# Reading a nanobody interface on an immunity protein 63 domain

The target is an immunity protein 63 domain-containing protein from Enterobacterales, and the binder is a nanobody. Everything said here about binding comes from computed structure predictions, not from measurements.

Target sequence: MKSLDQNDHFIKFPYKKEIRENGDMNNGGIDLIKSPERISEIHELEGAPWLYNFIEKTNSKDGHFMTFGCVYGRNEDNGMMYGYVDFSFRPDAPLALRKDVGLLEGMFYQYLLEAMVSAGEKNPYQAIEYAKNCFVWEHTPLEIYEQIYSKLTVVFRAPNDDVADWSLGHLEYFLNVAYPKLPHVRN
Starting nanobody: QVQLVESGGGVVQTGDSLMLSCTVSGHISSNAALGWFRQTPRKQREFVAAIFQKIDLRIYGNSVKGRFTVSRDNAKNMVYLRMNSLKPEDTAVYFCAVDQDSGLDVRDPKTYDYWGQGTQVTVSS

Computed backbone of the complex, before any changes:
């Protein structure tokens, strides 16, 4: 997992909703735990039900994570889909879990390996290597309500919407179902 | 503070290729989008192409799709616009621009925070 704190500004969440100098507004960072109905304000989700599902579920009342931003679109030169999701452990998650930040990428690929084997995948290790070429995991410092967290970014690419759905579906399930069931997390 | 300087404009013939460059100085957010726009006298700025800093997402205006390619070289802090199969209709001043907080609509010039001074491209018949 790469640290990107060089040359990036220290980001504070929630981002202030701002009127730009030209009069337009950005959407800012939206706290979807406090205000789940505001998911409709995230225009990046239009036409991307898998991304909508990821954002909605990751910000549920009982989750351990929260999201800060997302992008999704097509590279018109090569036809590939590209995107990213930004997330962190939420402030009310058990403090001991923050030690897992540097391990989440490895835990995800172990989860994915087990999921592929269980599904009868012929070449589960090759599927993992494919996934590693499709995801880039990064982290930067983030201030949430005056405390410092690690913002994780998963940058992804996919040849089409079906692979994007597969990729984000597994990431969503890992963060919201499989990770919480790990022995050191469950209790 | 970001400064943008376009170069590579000039006079070419119909069917020629031309590459524009944009030198970007100052700090660019990892969430930024970098855009190319063009303008003719008495017309609004027309979206040409955009590329994102964090991801390889490239978007084109309908009038240039298939002919123009946007790219970047992060090591040199450069953004490029390769223009192939040029037509007289491509004659315009071309501007490089940066949106520091990756706008929702990179095609809208109003989302861009910083602009270059422009470079003239003239395509002769």
């Amino acid at each position: 997992m790469k640290s990107l704190d060089q040359n990036d500004h220290f980001i504070k969440f929630p981002y202030k909703k701002e009127i730009r100098e030209n009069g337009d507004m950005n959407n800012g960072g939206i706290d979807l735990i406090k205000s789940p109905e505001r998911i409709s304000e995230i225009h990046e989700l239009e036409g991307a039900p898998w991304l909508y599902n990821f954002i909605e579920k990751t910000n549920s009342k009982d989750g351990h994570f929260m999201t800060f931003g997302c992008v999704y679109g097509r590279n018109e030169d090569n036809g590939m889909m590209y995107g990213y999701v930004d997330f962190s452990f939420r402030p009310d998650a058990p403090l001991a879990l923050r030690k897992d930040v540097g391990l989440l990428e490895g835990m995800f690929y172990q989860y994915l390996l087990e999921a592929m084997v269980s599904a009868g995948e012929k070449n589960p290790y090759q599927a993992i290597e494919y996934a590693k070429n499709c995801f880039v995991w990064e982290h930067t410092p983030l201030e949430i309500y005056e405390q410092i967290y690690s913002k994780l970014t998963v940058v992804f690419r996919a040849p089409n919407d079906d692979v994007a759905d597969w990729s984000l579906g597994h990431l969503e399930y890992f963060l919201n179902v499989a990770y919480p069931k790990l022995p050191h997390v469950r209790n | 503070q970001v400064q943008l300087v376009e170069s590579g404009g000039g006079v070419v013939q119909t069917g020629d290729s031309l590459m524009l460059s944009c030198t970007v100085s100052g700090h660019i957010s990892s969430n930024a989008a970098l855009g190319w726009f063009r303008q003719t006298p008495r017309k609004q700025r027309e979206f040409v192409a955009a590329i994102f800093q964090k991801i390889d997402l490239r978007i084109y205006g309908n009038s240039v799709k298939g002919r123009f390619t946007v790219s970047r070289d992060n090591a040199k802090n450069m953004v490029y616009l390769r223009m192939n199969s040029l037509k007289p209709e491509d004659t315009a001043v071309y501007f490089c621009a940066v949106d520091q907080d990756s706008g929702l609509d990179v095609r809208d010039p109003k989302t861009y925070d910083y602009w270059g001074q422009g470079t003239q491209v003239t395509v002769s018949s």

Numbering runs sequentially along each chain as shown.

In the starting model, the nanobody's CDR2 lies along target strand residues Y82, G83 and Y84 and reaches the turn at G73 to D77, where binder R58 pairs its charge with target D77. Framework residues Y60 and K65 also touch this turn. CDR3 covers target loop residues R20, N22, D24 and N27 and helix residue E44, with binder D99 forming a salt bridge to target R20. CDR1 touches H9 and D8. Each candidate below changes the working design, the best version so far. Try to predict each result before reading on.

## 1. G103Q and K110E

What happens when two CDR3 residues change together, G103 to glutamine and K110 to glutamate?

This candidate is expected to make little difference, so the working design stays as it is. G103 has no steady contact, and Q103 only grazes residues such as Y15, N27 and Y84. K110 starts with a backbone hydrogen bond to N22 and packing against D24, and E110 loses both. A negative side chain is an unlikely partner for acidic D24, yet the predicted cost is small.

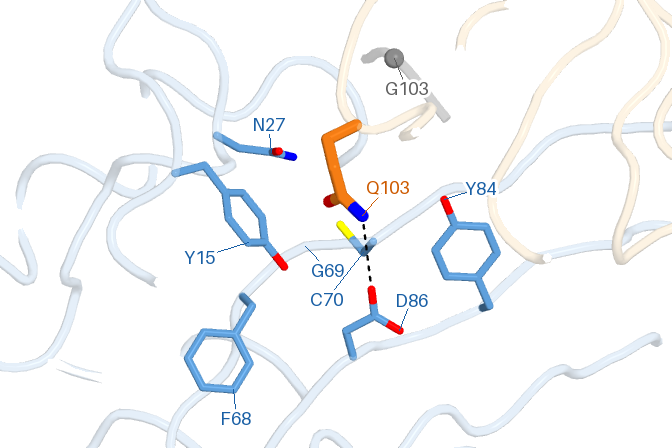
Close-up of G103Q, with the old side chain gray, the new one orange and target residues including Y15, N27, C70 and Y84 blue. The close-ups each come from a single predicted structure, whose polar contacts are dashed; the text counts only contacts that most of the models share.

## 2. R58H and D99E

Can R58 in CDR2 become histidine while D99 in CDR3 becomes glutamate?

The pair is expected to hurt, and neither replacement is kept. R58 packs on N75, bonds backbone to backbone with E76 and forms a salt bridge with D77. D99 forms a salt bridge with R20. The model finds no settled placement for the new side chains. Histidine is shorter and often uncharged, so a weaker link to D77 is a plausible cost in this pose, but D99E may contribute too.

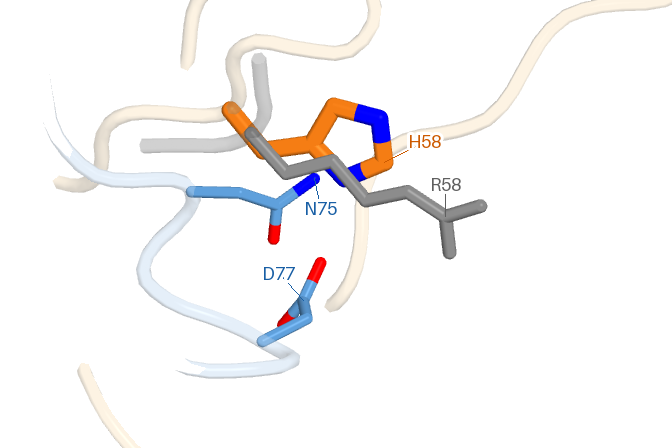
Close-up of R58H with target residues N75 and D77.

## 3. R58T, G103Q and L104Y

What if R58 becomes threonine, while G103 and L104 in CDR3 become glutamine and tyrosine?

Together these three are expected to help, and all are carried forward. The whole pose shifts. T58 only brushes R74, and Y60 gives up its contacts with E76 and D77. In exchange, Q103 packs on Y15. L104 had packed on N27 and E44, whereas Y104 settles among I30, L32, I42, T67, F68, G69 and C70 and hydrogen-bonds to T67. S102 now contacts Y84, and D101 packs on I11. Tyrosine's mix of aromatic ring and hydroxyl probably suits this largely nonpolar patch with a polar partner, though no variant separates the three replacements.

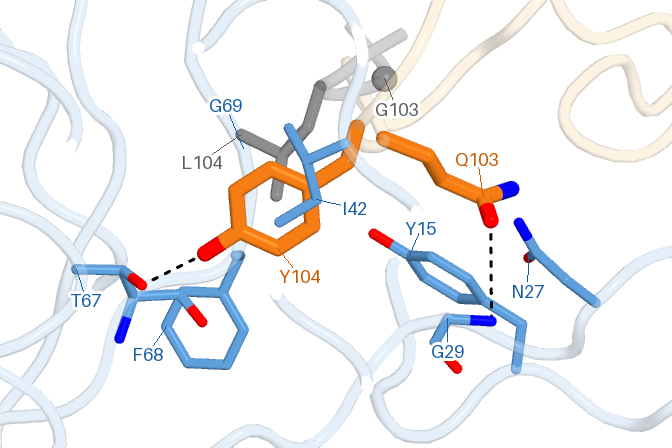
Close-up of L104Y and G103Q with target residues including Y15, I42, T67 and F68.

## 4. S29L and D113G

Does the working design accept leucine at S29 in CDR1 and glycine at D113 in CDR3?

It is expected to be hurt by this combination, which is dropped. Both original residues make only light contact, S29 with D8 and D113 with R20, and the new side chains have no reliable modelled position. Such slight contacts do not explain the loss, nor show which replacement matters more.

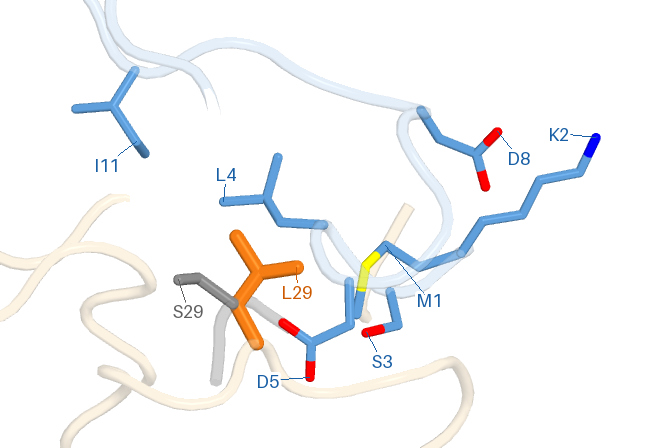
Close-up of S29L with target residues including L4, D5, D8 and I11.

## 5. K54N, Q100M and D105K

How does the working design respond when K54 in CDR2 becomes asparagine and, in CDR3, Q100 becomes methionine and D105 becomes lysine?

A large loss is predicted: this candidate is expected to hurt badly, and the working design is unchanged. K54 forms a salt bridge with E138 and packs on T153 and V155. Q100 has no steady contact. D105 hydrogen-bonds to H43 and, through its backbone, to E44. The replacements lack a dependable pose. Asparagine's missing charge would cost the E138 salt bridge. Lysine might look attractive beside acidic E44, so charge alone does not account for the result.

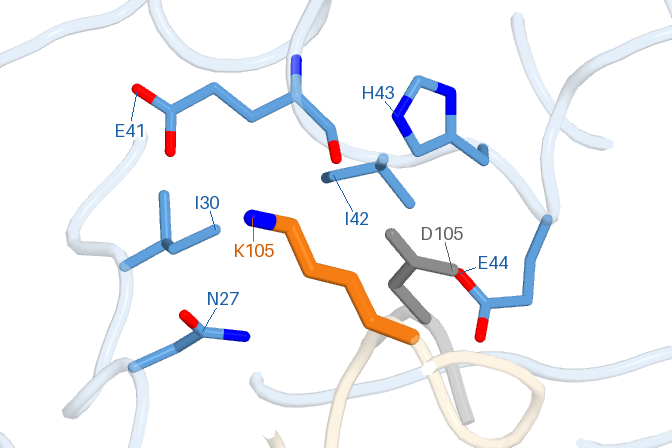
Close-up of D105K with target residues including I30, H43 and E44.

## 6. Y104F, D105K and T111K

Three CDR3 residues change here: Y104 to phenylalanine, and both D105 and T111 to lysine. Is the aromatic ring at 104 enough?

Not in this company, since the candidate is expected to hurt badly and is set aside. Y104 packs across I30, I42, F68 and their neighbors and hydrogen-bonds to T67. Phenylalanine keeps the ring but has no hydroxyl, so losing the T67 bond is a likely cost. D105 again gives up an acidic side chain next to H43, while T111 had only grazed R20 and N27. None of the three has a trustworthy new placement, and their effects cannot be separated.

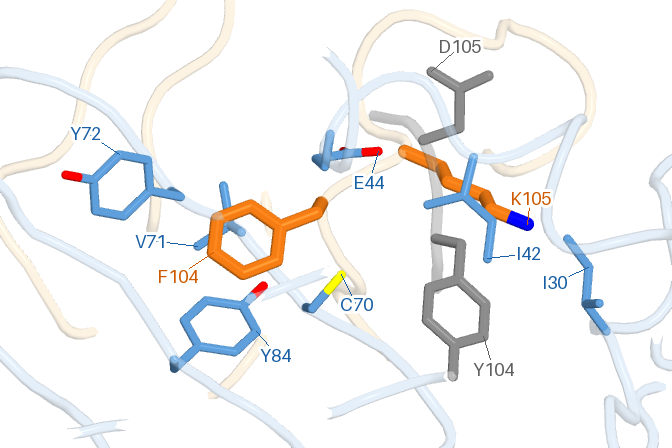
Close-up of Y104F and D105K with target residues including I30, I42, E44 and C70.

## 7. H27Y, S29D and F52M

What follows from changing H27 and S29 in CDR1 to tyrosine and aspartate, and F52 in CDR2 to methionine?

The prediction is strongly unfavorable: the trio is expected to hurt a great deal, and none of it is kept. F52 packs on V71, while H27 and S29 make only glancing contact around D5, N7 and D8. The new contacts cannot be read with confidence. An aspartate at 29 would put negative charge near acidic D8, one possible source of trouble, but the loss of the ring at 52 is tested at the same time.

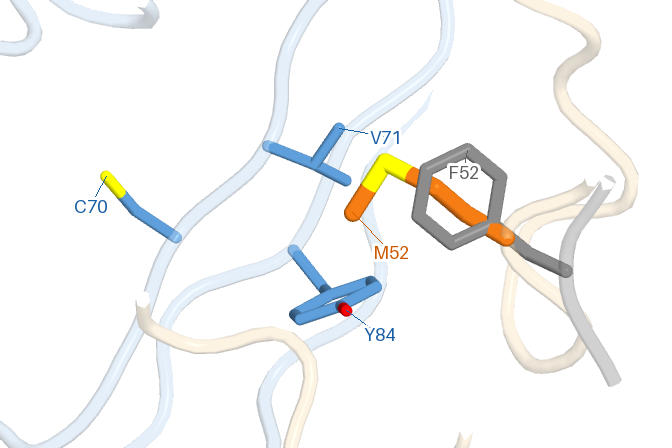
Close-up of F52M with target residues C70, V71 and Y84.

## 8. H27K and D105F

Suppose H27 in CDR1 becomes lysine and D105 in CDR3 becomes phenylalanine. Can greasy packing replace polar contacts?

The candidate is expected to hurt, so D105 and H27 remain. This time the new contacts are visible. F105 packs on N27, I30 and E41 but gives up the hydrogen bonds to H43 and E44. Nearby, Y104 loses its packing on L32 and T67, and S102 loses its packing on Y84. K27 merely grazes N7. Exchanging a small acidic side chain for a bulky nonpolar one probably disturbs its neighbors more than it gains.

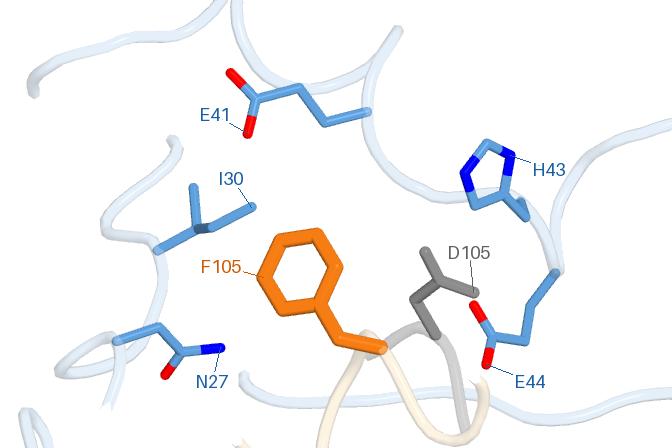
Close-up of D105F with target residues N27, I30, E41, H43 and E44.

## 9. S30Y and S102D

What is the effect of a tyrosine at S30 in CDR1 combined with an aspartate at S102 in CDR3?

Little change is expected, and the working design keeps both serines. Y30 gains packing on L4 and E138 and a hydrogen bond to E138, where S30 had only skimmed L4. D102 keeps the hydrogen bond and packing on Y84 but brings its negative charge close to D86. K54 moves its salt bridge from E138 to D86 and ends up near positively charged K151. The gains and the charge crowding may roughly cancel.

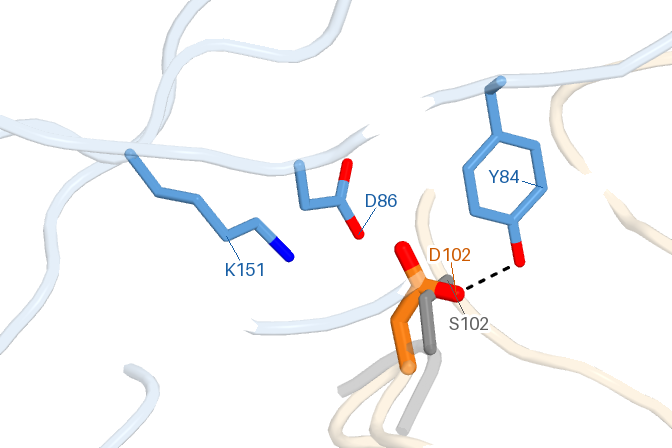
Close-up of S102D with target residues Y84, D86 and K151.

## 10. F52L, Y104S and D113E

Can the interface manage with leucine at F52 in CDR2, and serine at Y104 and glutamate at D113 in CDR3?

It is expected to suffer a large loss, and the replacements are rejected. Y104 fills a broad patch from I30 to C70, and F52 covers V71; D113 only touches R20 lightly. The model cannot place the new side chains firmly. Serine keeps a hydroxyl but has no ring, so it is probably too small to cover what tyrosine covers. F52L could add to the damage.

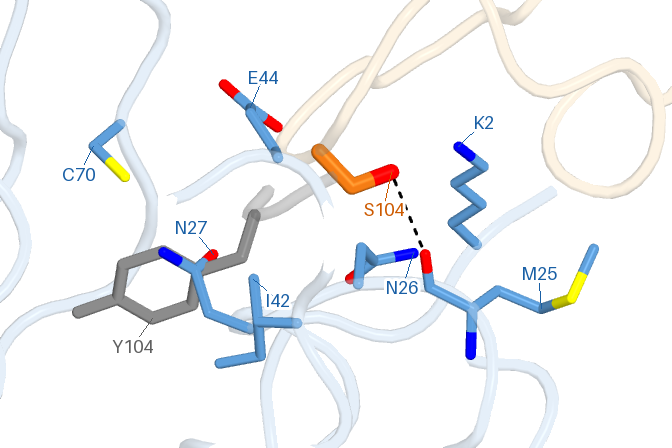
Close-up of Y104S with target residues including N27, I42, E44 and C70.

## 11. F52V, D56Y and D105E

Now F52 and D56 in CDR2 become valine and tyrosine, and D105 in CDR3 becomes glutamate. Does keeping the negative charge at 105 preserve the design?

This candidate, too, is expected to hurt severely, and the working design stands. D56 bonds to N75 through both backbone and side chain, F52 packs on V71, and D105 contacts H43 and E44. No new pose is dependable. Tyrosine at 56 is much larger than aspartate and carries no charge, so the N75 contact is probably at risk. Whether the longer acid at 105 is harmful by itself remains open.

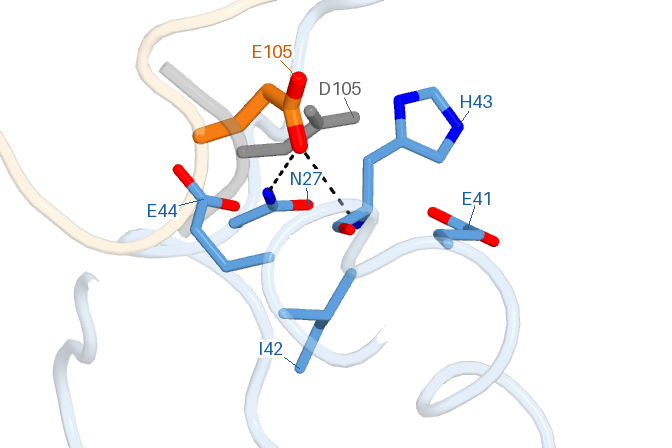
Close-up of D105E with target residues including I42, H43 and E44.

## 12. F52Y, Q100H and K110T

Would a closer relative of F52, tyrosine, fare well alongside histidine at Q100 and threonine at K110, both in CDR3?

The combination is expected to hurt greatly and goes no further. F52 packs on V71, Q100 has no steady contact, and K110 packs on N26 while its backbone bonds to R20. The replacements' positions are uncertain. Tyrosine keeps the ring at 52 but adds a polar hydroxyl, which may not suit a place beside V71. The contacts do not settle which change does the harm.

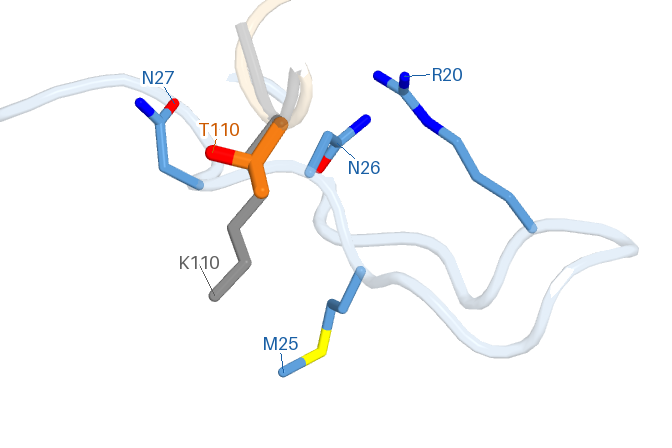
Close-up of K110T with target residues R20, M25, N26 and N27.

## 13. I55V and S102V

What if two positions facing the same strands become valine, I55 in CDR2 and S102 in CDR3?

This pair is expected to help, and both valines join the working design. The direct contacts do not make the reason obvious. I55 packs on Y82, G83 and Y84, but V55 packs only on G83. V102 gives up the serine's hydrogen bond to Y84 and lightly touches V71, Y84 and D86. Elsewhere, H27 gains a hydrogen bond to the backbone of N7, and S30 gains one to D8 through its own backbone, while Y104 loses packing on L32 and T67.

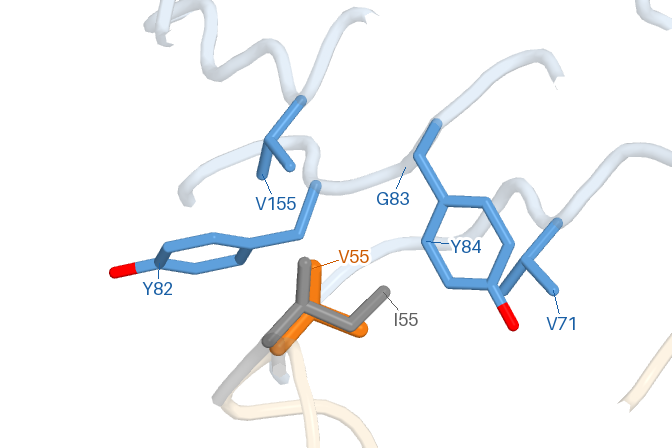
Close-up of I55V with target residues V71, Y82, G83, Y84 and V155.

## 14. S30R, Q100Y and Y104E

How does the new working design take arginine at S30 in CDR1, with tyrosine at Q100 and glutamate at Y104 in CDR3?

Very poorly, by prediction: the candidate is expected to hurt badly and is discarded. S30 bonds to D8, Q100 packs on H9, and Y104 still packs on I30, I42, F68, G69 and C70. The modelled placement of the new residues is unreliable. A charged glutamate is likely a poor match for that mostly nonpolar surface, although the other two replacements may also matter.

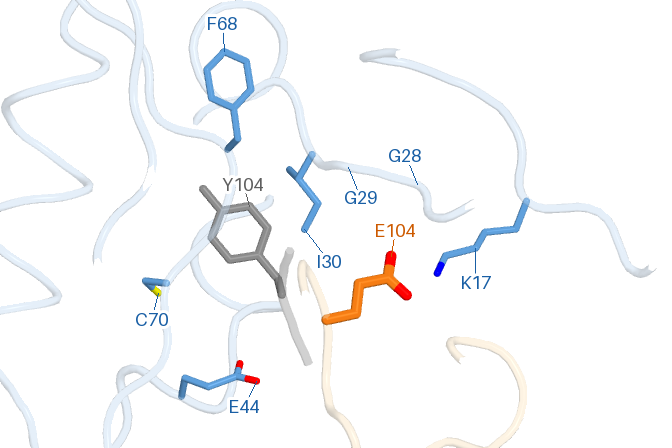
Close-up of Y104E with target residues including I30, E44, F68 and C70.

## 15. Q103D and Y104G

Can neighboring CDR3 residues Q103 and Y104 become aspartate and glycine?

They are expected to hurt heavily as a pair, so glutamine and tyrosine stay. Q103 packs on Y15 and bonds backbone to backbone with C70. Y104 supplies wide packing and hydrogen bonds around T67 and G69. Glycine has no side chain to do that work, a likely major cost, while the share due to Q103D is unknown. The replacement contacts are not resolved.

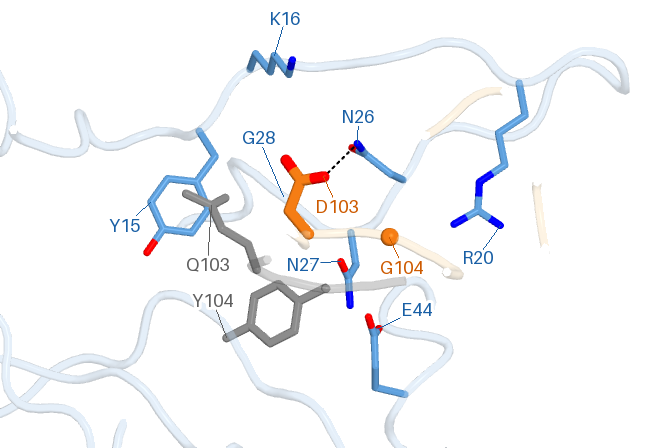
Close-up of Q103D and Y104G with target residues including Y15, R20, N27 and E44.

## 16. S30T, V55L and Y112S

What do three modest-looking changes do: S30 to threonine in CDR1, V55 to leucine in CDR2 and Y112 to serine in CDR3?

They are expected to cause a large loss, and the working design does not change. S30 bonds to D8, V55 packs on G83, and Y112 reaches R20 with a backbone hydrogen bond. The model offers no firm view of the new side chains. Leucine is larger than valine, but the earlier isoleucine was accommodated here, so size at 55 is not a sufficient explanation.

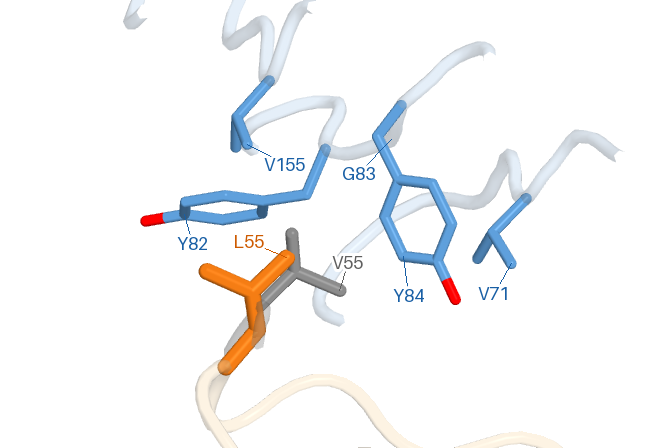
Close-up of V55L with target residues including V71, G83, Y84 and V155.

## 17. N31K and K54L

What happens if a lysine appears at N31 in CDR1 while the lysine at K54 in CDR2 becomes leucine?

A large gain is predicted: the pair is expected to help strongly, and both replacements are carried forward. N31 hydrogen-bonds to Y84 and D86. K31 forms a salt bridge with D86 and packs on Y84, T140 and T153, despite sitting near K151. L54 gives up the salt bridge with E138 but still packs on Y84 and V155. Positive charge beside D86 and a nonpolar side chain beside V155 are a sensible match, though the two effects are not isolated. V102 also gains packing on V71, and Q103 on I11.

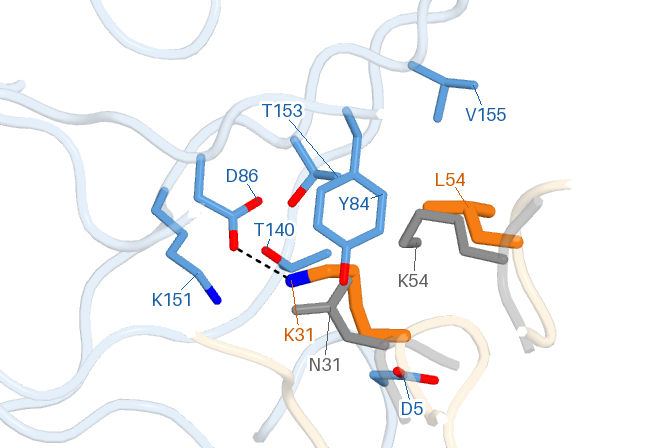
Close-up of N31K and K54L with target residues including Y84, D86, K151 and V155.

## 18. S30P and D101N

Does the working design tolerate proline at S30 in CDR1 and asparagine at D101 in CDR3?

The candidate is expected to hurt, and both original residues stay. Position 30 has no steady contact before or after. D101 forms a salt bridge with K151, packs on F10 and I11 and hydrogen-bonds to the backbone of I11. N101 bonds instead to the backbone of H9 and packs on H9 and I11. Asparagine is uncharged and cannot keep the salt bridge, a probable cost even though it also removes like charge near D86. Proline's part is unclear.

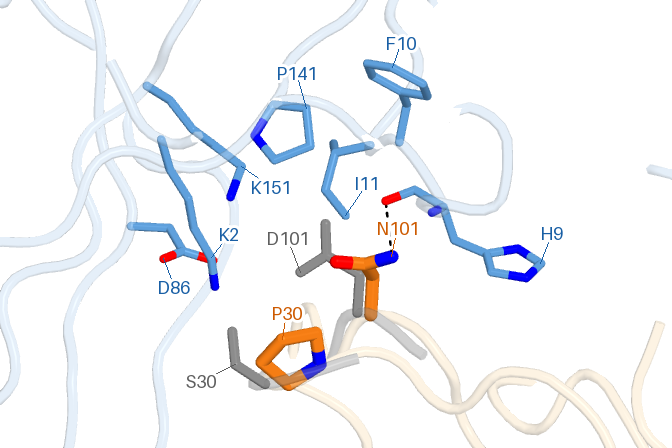
Close-up of D101N and S30P with target residues including H9, I11, D86 and K151.

## The design that results

The overall best is the working design from candidate 17. It carries N31K, K54L, I55V, R58T, S102V, G103Q and L104Y, and is predicted to be far better than the start.

Final nanobody: QVQLVESGGGVVQTGDSLMLSCTVSGHISSKAALGWFRQTPRKQREFVAAIFQLVDLTIYGNSVKGRFTVSRDNAKNMVYLRMNSLKPEDTAVYFCAVDQDVQYDVRDPKTYDYWGQGTQVTVSS

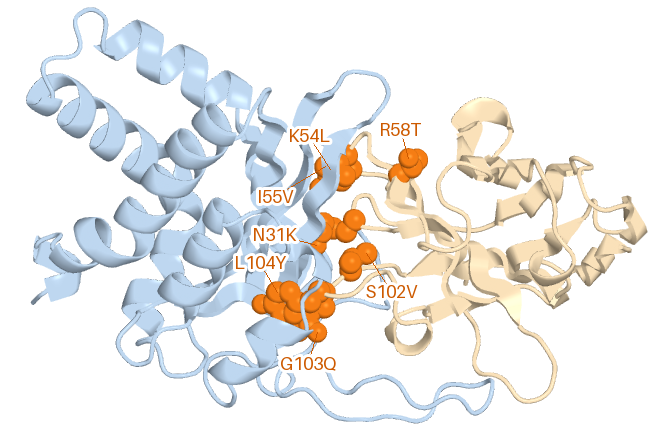
The whole final complex, with the target pale blue, the binder pale orange and the side chains that differ from the start shown as orange spheres.

## What this target wants from a binder

The predictions favor a CDR3 anchored by tyrosine at 104. The target offers a nonpolar patch there, I30, L32, I42, F68 and C70, with T67 as a polar partner. Phenylalanine, serine, glutamate and glycine all appear in strongly unfavorable candidates, always with other changes. Next door, glutamine at 103 packs on I11 and Y15 and is worth keeping.

Charge needs careful placement. Lysine at 31 can pair with D86, and aspartate at 101 with K151. At 54, a nonpolar side chain such as leucine fits beside Y84 and V155. Since K31 and L54 arrive together, they are best treated as a pair. Aspartate at 105 is also the safer choice: lysine, phenylalanine and glutamate there all accompany losses, although none is tested alone.

In CDR2, the predictions favor phenylalanine at 52 against V71, since methionine, leucine, valine and tyrosine all occur in poor combinations. Valine works at 55, and D56 is worth retaining for its bonds to N75. The original salt bridge from R58 to D77 is dispensable once the pose shifts.

What to avoid, then, is shrinking or charging position 104, trading away the acids at 101 and 105, and altering F52 without a strong reason. Light contact is no guarantee of freedom either: changes at 29 and 113 appear only in losing combinations. Because nearly every candidate mixes replacements, testing these positions singly would be the natural way to firm up the lessons.